The target is a nuclear transport factor 2 family protein from Dyadobacter: MIDMKQFSNEWIEAWNDHDIEKILSHYSEDIEFYSPIIKQLGTNSEGVIRDKNTLKDYFQKALGLYPDLFFNLHEILVGTESLILFYSSVNNKKSAEFMQFDQEGKINFVRAHYN

The starting binder is a nanobody, numbered sequentially along its chain: QVQLQESGGGLVQAGGSLRLSCAASGSINKGNLLDWDRQAPGKQRELVATINKKGKTIYADSVKGRFTISRDNAKNTVYLQMNSLKPEDTAVYYCNAHRSDDIDDVTVYWGQGTQVTVSS

Predicted structure:
């Protein structure tokens, strides 16, 4: 079974390294990724990304938008085959990210939240 | 408000080259990210290339080594040099500008698109 603390630290490290392939390695091909930022951009009225190639494009744009992006992990909350990460990011903005895992330990569902 | 106008599209034989231009009516030097996307008939829009305000570029694997994105802040213009064109590069190409103050406060300005058709 997945070690939630180790997973969280590796996920944060991947983002802080700005390593797109390392980041994407955490995600399932069957990903459903929800974020208010997706909806805010107006390119998807549902506010969801349902394939890994589109997710790659989205994450690469985020890394380009925020070249100094750095996440500070504050807390994790462990659920049934799921996790909530609470961390801070650009301009000390707070993020809470719900992640659900498949049987291979890959993220297959995300709902991102921001203050 | 920023308006974006693409030009330079057209019909070209495989192996040929085109240079796309995207002129901005506002200042693009305040944009955080400038990119070219494309959409072929029946396909989802996909990222082609990006350039950020620090000059870092990212390319889709399918165009790496053949396409070059650049910006001229003095002319408020973004370019896409497309070499060694293939029929699969046929698409409408869109110039986009992203401006962000915060992670959840992103404004996107879209161009109208320019058609690129590569004949076999």
């Amino acid at each position: 079974m997945i070690d939630m603390k180790q997973f969280s630290n590796e996920w944060i490290e991947a983002w802080n390294d700005h390593d797109i392939e390392k980041i994407l390695s955490h995600y399932s091909e069957d990903i459903e990724f929800y974020s208010p930022i997706i909806k805010q951009l107006g390119t998807n009225s549902e506010g969801v990304i349902r394939d890994k190639n589109t997710l790659k494009d989205y994450f690469q744009k985020a890394l380009g938008l925020y070249p100094d992006l750095f996440f500070n992990l504050h807390e994790i909350l462990v659920g049934t085959e799921s996790l909530i990460l609470f961390y801070s990011s650009v301009n000390n903005k707070k993020s809470a990210e719900f992640m659900q895992f498949d049987q291979e330990g890959k993220i297959n569902f995300v709902r991102a939240h921001y203050n | 408000q920023v308006q974006l106008q693409e030009s330079g599209g057209g019909l070209v034989q495989a192996g040929g080259s085109l240079r796309l231009s995207c002129a901005a009516s506002g200042s693009i030097n305040k944009g955080n990210l400038l990119d070219w996307d494309r959409q072929a008939p029946g396909k989802q829009r996909e990222l082609v290339a990006t350039i950020n305000k620090k000059g870092k570029t990212i390319y889709a694997d399918s165009v790496k080594g053949r396409f070059t994105i650049s910006r001229d802040n003095a002319k408020n213009t973004v370019y896409l040099q497309m070499n060694s064109l293939k029929p699969e590069d046929t698409a409408v190409y869109y110039c986009n500008a992203h401006r962000s103050d915060d992670i959840d406060d992103v404004t996107v300005y879209w161009g109208q698109g320019t058609q690129v058709t590569v004949s076999s």

All structures and outcomes here are computed predictions, and none has been tested in the laboratory.

Step 1. What happens with phenylalanine in place of His98 and glycine in place of Asp104, both in the binder's CDR3 loop?

Result: Predicted binding is about the same, so the starting design remains the current lead. Phe98 rests against the target's Lys61 and Leu65, which histidine only grazed. Gly104 gives up aspartate's contacts with target Gln40, Lys93 and Tyr114 and forms a backbone hydrogen bond to target Tyr66, while binder residues 102 and 103 lose theirs. Gains and losses may cancel.

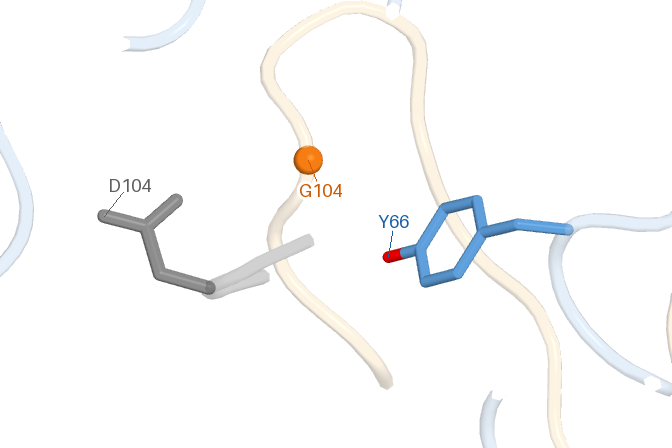
Glycine in place of Asp104 near target Tyr66, with old side chains gray, new ones orange and target residues blue. Throughout, dashed lines are the polar contacts of just the one model drawn; some don't hold up in repeat predictions, and the text doesn't count them.

Step 2. What about leucine in place of Ile103, with glycine in place of Asp104?

Result: The pair is predicted to be harmless, and the lead stands. Leu103 trades packing on target Tyr66 and Lys93 for a backbone hydrogen bond to Lys93. Gly104 again bonds to Tyr66, as the binder's Ser100 and Asp102 stop doing so. The loop seems to have several comparable arrangements.

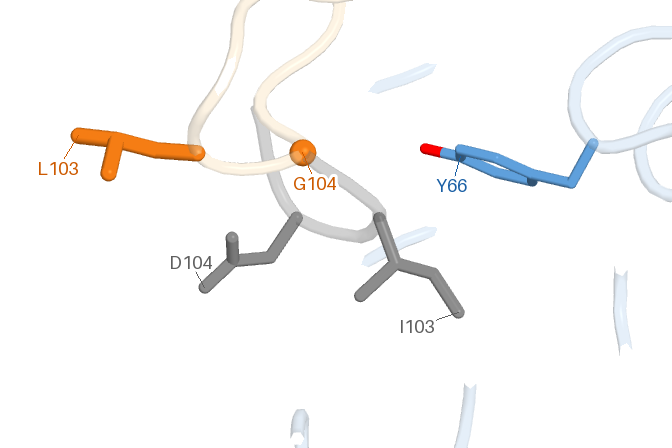
Leucine at 103 and glycine at 104, with target Tyr66.

Step 3. How does CDR3 respond to threonine in place of Asp101 and arginine in place of Val106?

Result: This variant is predicted to bind far worse and is dropped. It has no reliable pose. Asp101 hardly reached the target, but Val106 lay against its Leu41 and Leu65, a greasy patch that probably suits a long, charged arginine poorly.

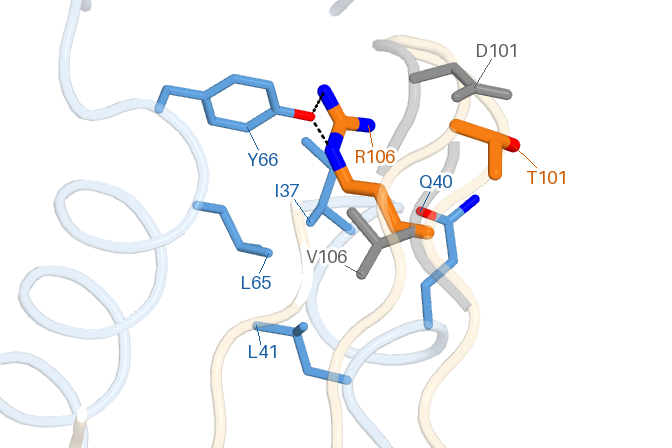
Threonine at 101 and arginine at 106, with target Leu41 and Leu65.

Step 4. What comes of serine in place of Asp101, glycine in place of Asp102 and leucine in place of Ile103?

Result: Predicted binding hardly moves, and the lead is unchanged. Ser101 makes no lasting contact. Gly102 loses aspartate's contacts with target Asn91 and Lys93 but keeps the hydrogen bond to Tyr66, which needs only backbone. Leu103 reproduces the contacts of its isomer, isoleucine.

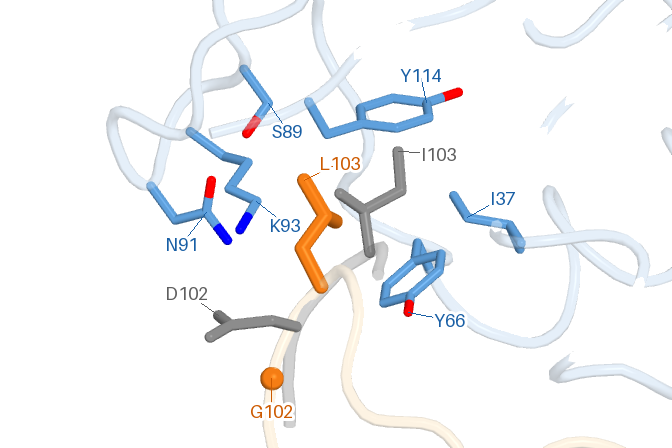
Glycine at 102 and leucine at 103, with target Tyr66, Asn91 and Lys93.

Step 5. Take leucine in place of Ile58 in CDR2, glycine in place of Asp102 and tyrosine in place of Ile103. What follows?

Result: The set is predicted to be very harmful and is discarded. No dependable pose emerges. Gly102 was tolerated in step 4, so suspicion falls on the other swaps. Tyrosine may be too bulky beside target Tyr66 and Lys93, or leucine may fit poorly where Ile58 met target Gln60.

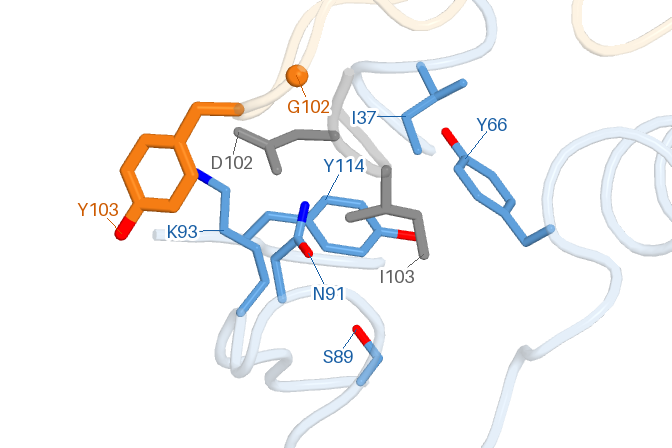
Glycine at 102 and tyrosine at 103, overlaid on the lead's pose near target Tyr66 and Lys93.

Step 6. How does the binder fare with alanine in place of Asp101, leucine in place of Asp104 and alanine in place of Val108?

Result: It is predicted to bind worse, so the lead stays. The pose is uncertain. Leucine cannot form Asp104's salt bridge to target Lys93, though glycine managed without it. Leucine's bulk, or less packing on target Leu41 from position 108, could be responsible.

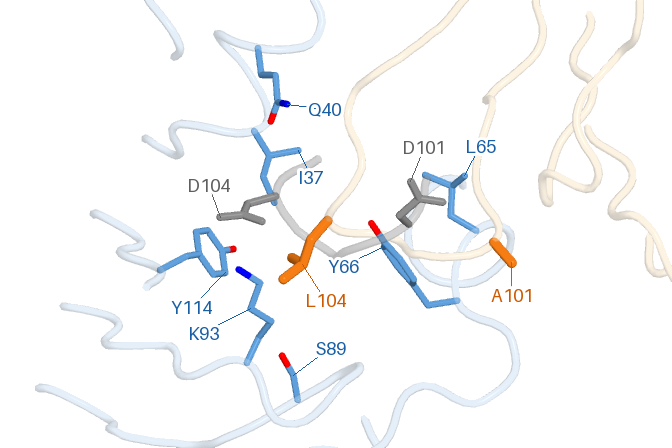
Alanine at 101 and leucine at 104, overlaid on the lead's pose near target Gln40, Lys93 and Tyr114.

Step 7. What is the effect of aspartate in place of Asn32 in CDR1 and glutamine in place of His98?

Result: These swaps are predicted to be harmless, and neither is kept. Asp32 only brushes target Gly64 and Leu65, whereas asparagine packed on Leu65. Gln98 reaches target Leu41, perhaps making up the difference.

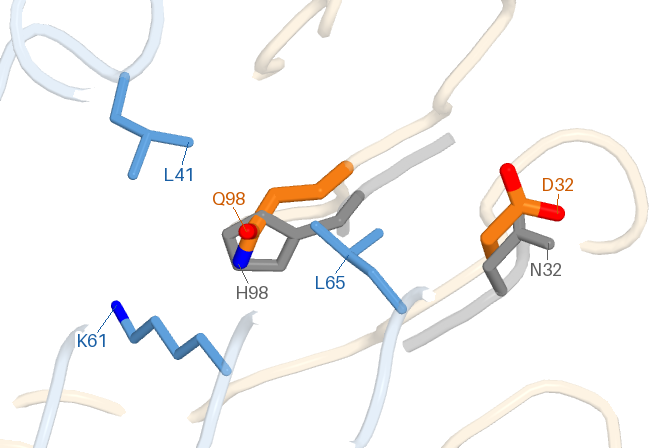
Aspartate at 32 and glutamine at 98, with target Leu41, Lys61 and Leu65.

Step 8. What happens with phenylalanine in place of His98, isoleucine in place of Val106 and proline in place of Val108?

Result: The variant is predicted to bind better and becomes the current lead. Phe98 settles on target Leu41, which Pro108 no longer contacts. Ile106, one carbon larger than valine, still covers target Leu41 and Leu65 and adds packing and a backbone hydrogen bond with Gln40. Fuller coverage of this hydrophobic patch is a plausible cause, though no swap is isolated.

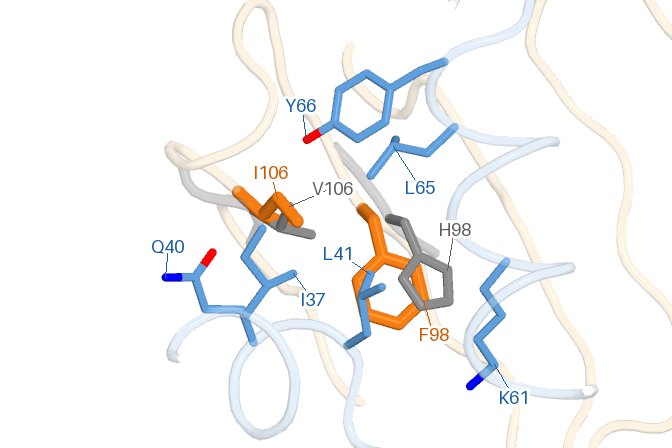
Phenylalanine at 98 and isoleucine at 106, with target Gln40, Leu41 and Leu65.

Step 9. What about histidine in place of Asn52, tyrosine in place of Ile58 and alanine in place of Ile106?

Result: Much worse binding is predicted, and the lead holds. The complex cannot be placed with confidence. Alanine is probably too short to span target Leu41 and Leu65. The two rings also enlarge CDR2, where Asn52 hydrogen-bonded to the backbone of target Gly64 and Ile58 touched Gln60.

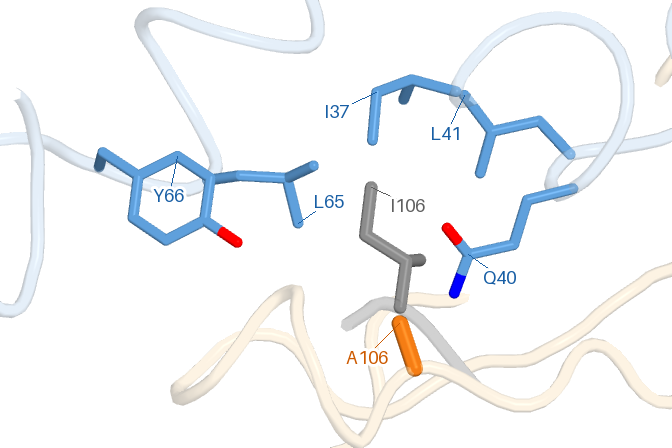
Alanine at 106, with target Gln40, Leu41 and Leu65.

Step 10. What do valine in place of Ile58, asparagine in place of Asp102 and arginine in place of Asp105 do?

Result: They are predicted to make little difference and are not adopted. Val58 still meets target Gln60. Asn102 keeps the contacts with target Tyr66 and Lys93 and adds a hydrogen bond to Asn91. Position 105 only skims target Gln40, which may be why reversing its charge is tolerated.

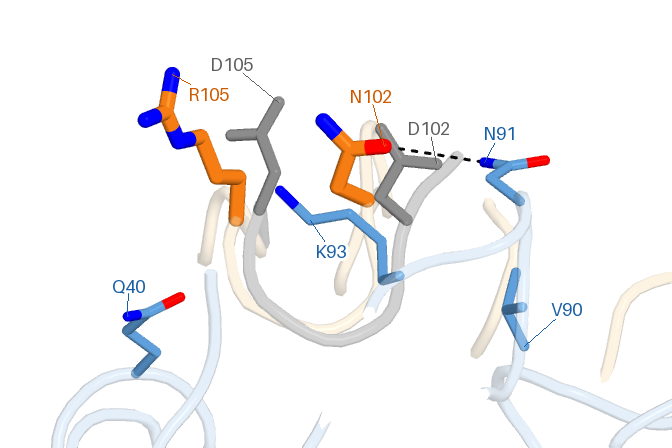
Asparagine at 102 and arginine at 105, with target Gln40, Asn91 and Lys93.

Step 11. Consider leucine in place of Asn52, methionine in place of Ile58 and glutamate in place of Asp102. How does this design do?

Result: It is predicted to bind far worse and is set aside. With no trustworthy pose, the cause is unclear. Leucine's side chain cannot supply asparagine's hydrogen bond to target Gly64, and the longer residues at 58 and 102 might crowd the interface.

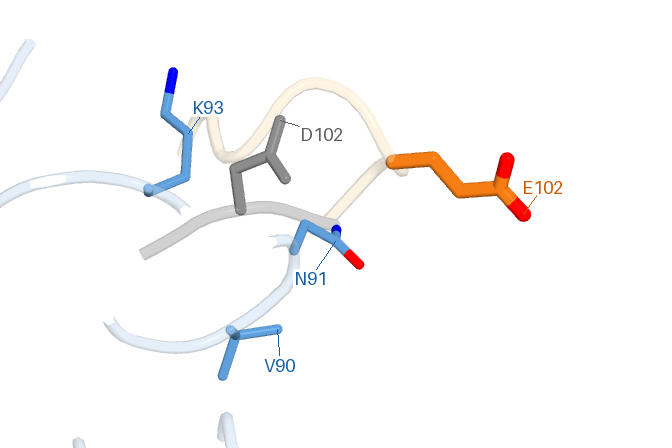
Glutamate at 102, overlaid on the lead's pose near target Asn91 and Lys93.

Step 12. What follows from serine in place of Asp101 and glycine in place of Asp104?

Result: The pair is predicted to be helpful, giving a new lead. Ser101, like aspartate, just grazes target Asn91. Gly104 exchanges the salt bridge to target Lys93 and packing on Tyr114 for faint contacts, and binder Ile103 loses its backbone bond to Tyr66. These contacts do not explain the gain. Extra flexibility or fewer clustered negative charges might, although Gly104 came with no gain in steps 1 and 2.

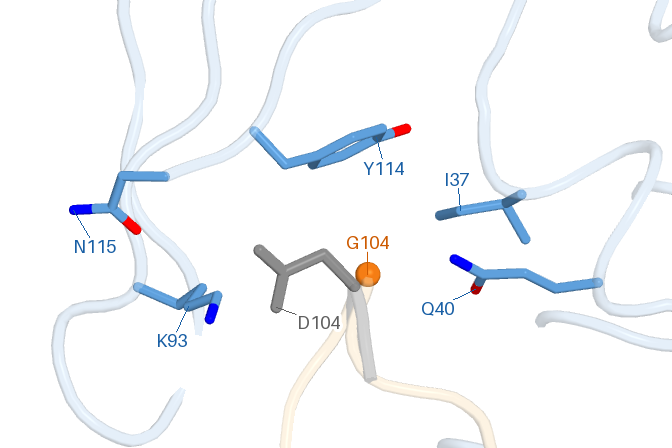
Glycine at 104, with target Ile37, Gln40, Lys93 and Tyr114.

Step 13. How about threonine in place of Leu33, serine in place of Lys54 and valine in place of Ser101?

Result: Predicted binding is far worse, and the lead is retained. The variant finds no convincing pose. Leu33 covered target Lys61, Gly64 and Leu65, while Lys54 lay on target Pro67 and paired with Asp68. Shorter polar residues would probably weaken both anchors.

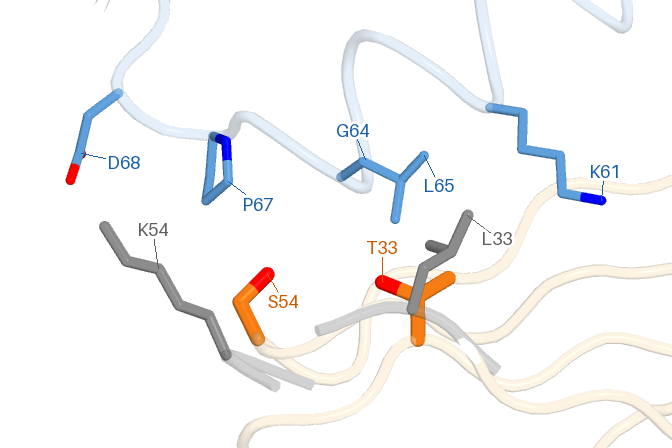
Threonine at 33 and serine at 54, with target Lys61, Leu65, Pro67 and Asp68.

Step 14. What happens with arginine in place of Lys54, asparagine in place of Ser101 and glutamine in place of Gly104?

Result: The swaps are predicted to be harmless, leaving the lead as it is. Arg54, also long and positive, preserves the contacts with target Pro67 and Asp68. Asn101 stays marginal. Gln104 packs on target Tyr114 and hydrogen-bonds to the backbone of Asn115, so this position can accommodate more than glycine.

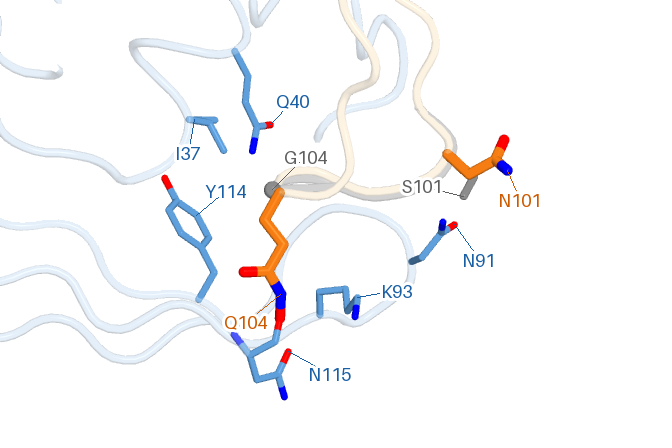
Asparagine at 101 and glutamine at 104, with target Asn91, Tyr114 and Asn115.

Step 15. What is the outcome of aspartate in place of Leu33 and tryptophan in place of Asp105?

Result: This pair is predicted to be severely harmful and is not kept. The pose is unreliable. Aspartate puts a charge where leucine met target Gly64 and Leu65, likely a costly burial. Position 105 had little contact and accepted arginine, but tryptophan's bulk cannot be ruled out.

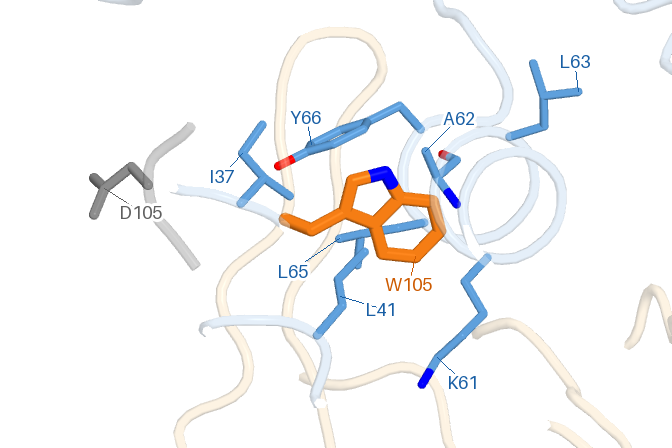
Tryptophan at 105, overlaid on the lead's pose, with target Ile37, Leu41 and Leu65.

Step 16. How do tyrosine in place of Phe98, alanine in place of Ser100 and glycine in place of Asp102 play out?

Result: Predicted binding stays about level, so the lead continues. Tyr98 keeps its packing on target Leu41 and adds hydrogen bonds to that residue's backbone and to Lys61. Ala100 still rests on target Leu65 and Tyr66 but lacks serine's hydrogen bond, and Gly102 loses contact with target Asn91 and Lys93. The changes may offset one another.

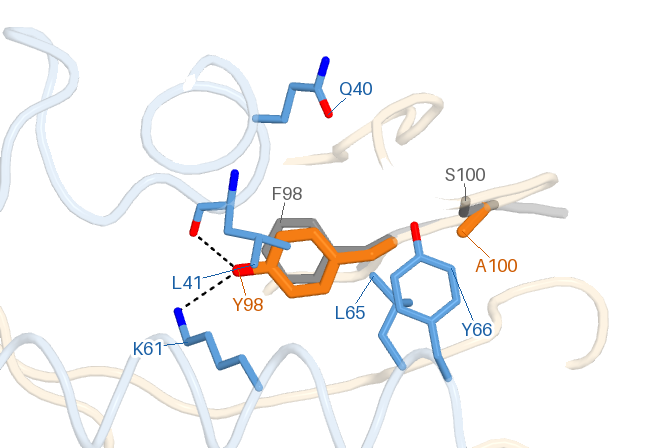
Tyrosine at 98 and alanine at 100, with target Leu41, Lys61, Leu65 and Tyr66.

Step 17. What comes of serine in place of Ile58, glycine in place of Asp102 and leucine in place of Ile103?

Result: This design is predicted to bind better and takes over as the lead. Ser58 lets go of target Gln60, Gly102 keeps only its backbone bond to Tyr66, and binder Asp37 loses its salt bridge to target Lys61. Leu103, however, adds target Ile37 to the Tyr66, Phe71 and Tyr114 that isoleucine touched in the previous lead. A snugger hydrophobic fit may help, but Gly102 and Leu103 brought no gain in step 4, so Ser58 or the intervening swaps may matter too.

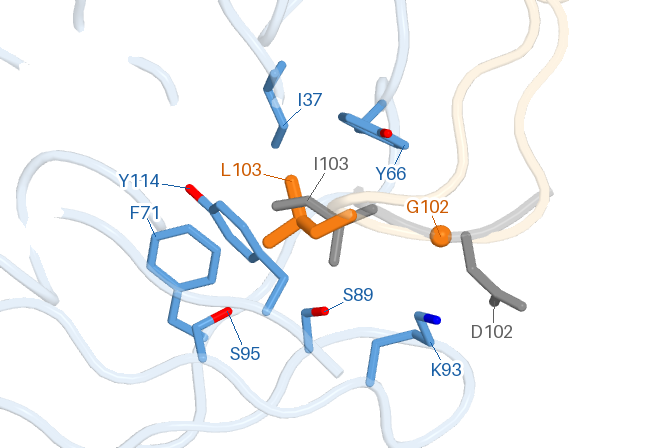
Glycine at 102 and leucine at 103, with target Ile37, Tyr66, Phe71 and Tyr114.

Step 18. What about phenylalanine in place of Leu33, phenylalanine in place of Leu103 and threonine in place of Asp105?

Result: The variant is predicted to bind far worse and is dropped. Phe33 keeps leucine's partners, Phe103 trades target Ile37 for Ser89, and Thr105 remains peripheral. Elsewhere, the binder gains bonds to target Asp57, Lys61 and Tyr66, but loses Asn32's packing on Leu65, Asn52's bond to Gly64 and Gly104's bond to Gln40. The larger rings may push the binder out of its fit.

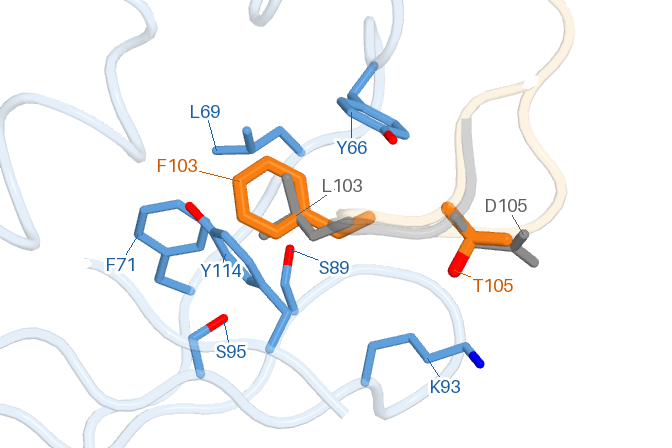
Phenylalanine at 103 and threonine at 105, with target Tyr66, Phe71, Ser89 and Tyr114.

Step 19. What happens with glutamate in place of Asn52, leucine in place of Lys54 and tyrosine in place of Phe98?

Result: The combination is predicted to be very harmful, and the lead stays. Glu52 touches target Gly64 without the hydrogen bond, and Leu54 loses both Pro67 and Asp68. Tyr98 makes the contacts that were tolerated in step 16, so the CDR2 losses are the likelier cause.

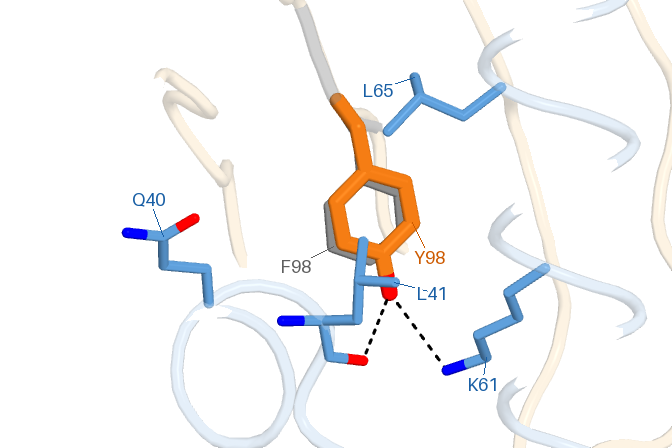
Tyrosine at 98, with target Leu41 and Lys61.

The best design comes from step 17 and carries the swaps of steps 8, 12 and 17. It is predicted to bind far better than the start, with moderate confidence in its interface: QVQLQESGGGLVQAGGSLRLSCAASGSINKGNLLDWDRQAPGKQRELVATINKKGKTSYADSVKGRFTISRDNAKNTVYLQMNSLKPEDTAVYYCNAFRSSGLGDITPYWGQGTQVTVSS

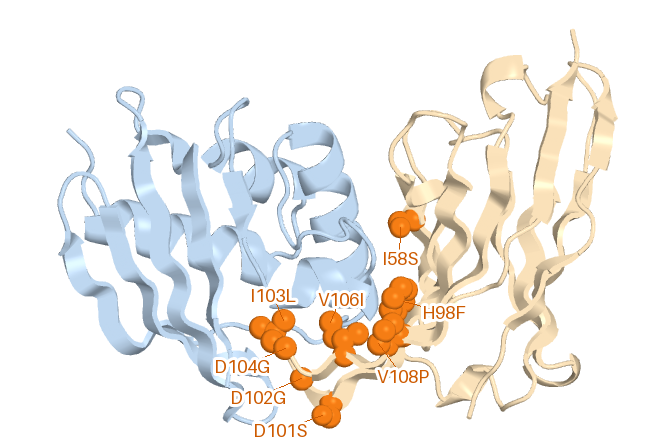
The final complex, with the target pale blue, the binder pale orange and changed side chains as orange spheres.

For this target, the predictions favor well-fitted hydrophobic side chains: binder Leu33 against target Lys61, Gly64 and Leu65, Leu103 among target Ile37, Tyr66, Phe71 and Tyr114, Ile106 across target Leu41 and Leu65, and an aromatic ring at 98 on Leu41. Around these, they favor asparagine at 52 for the target's Gly64 backbone and lysine or arginine at 54 for its Asp68. Binder Asp35 and Asp61 keep salt bridges to target Lys61 and Lys56, though neither was varied. Small residues suit 58 and 100, and glycine serves at 102 and 104, where the backbone makes the bonds.

The predictions argue against replacing Leu33 or Asn52, removing the positive charge at 54, placing rings at 103, or putting a charged or tiny residue at 106. Every step changed several residues together, so each of these preferences is an inference.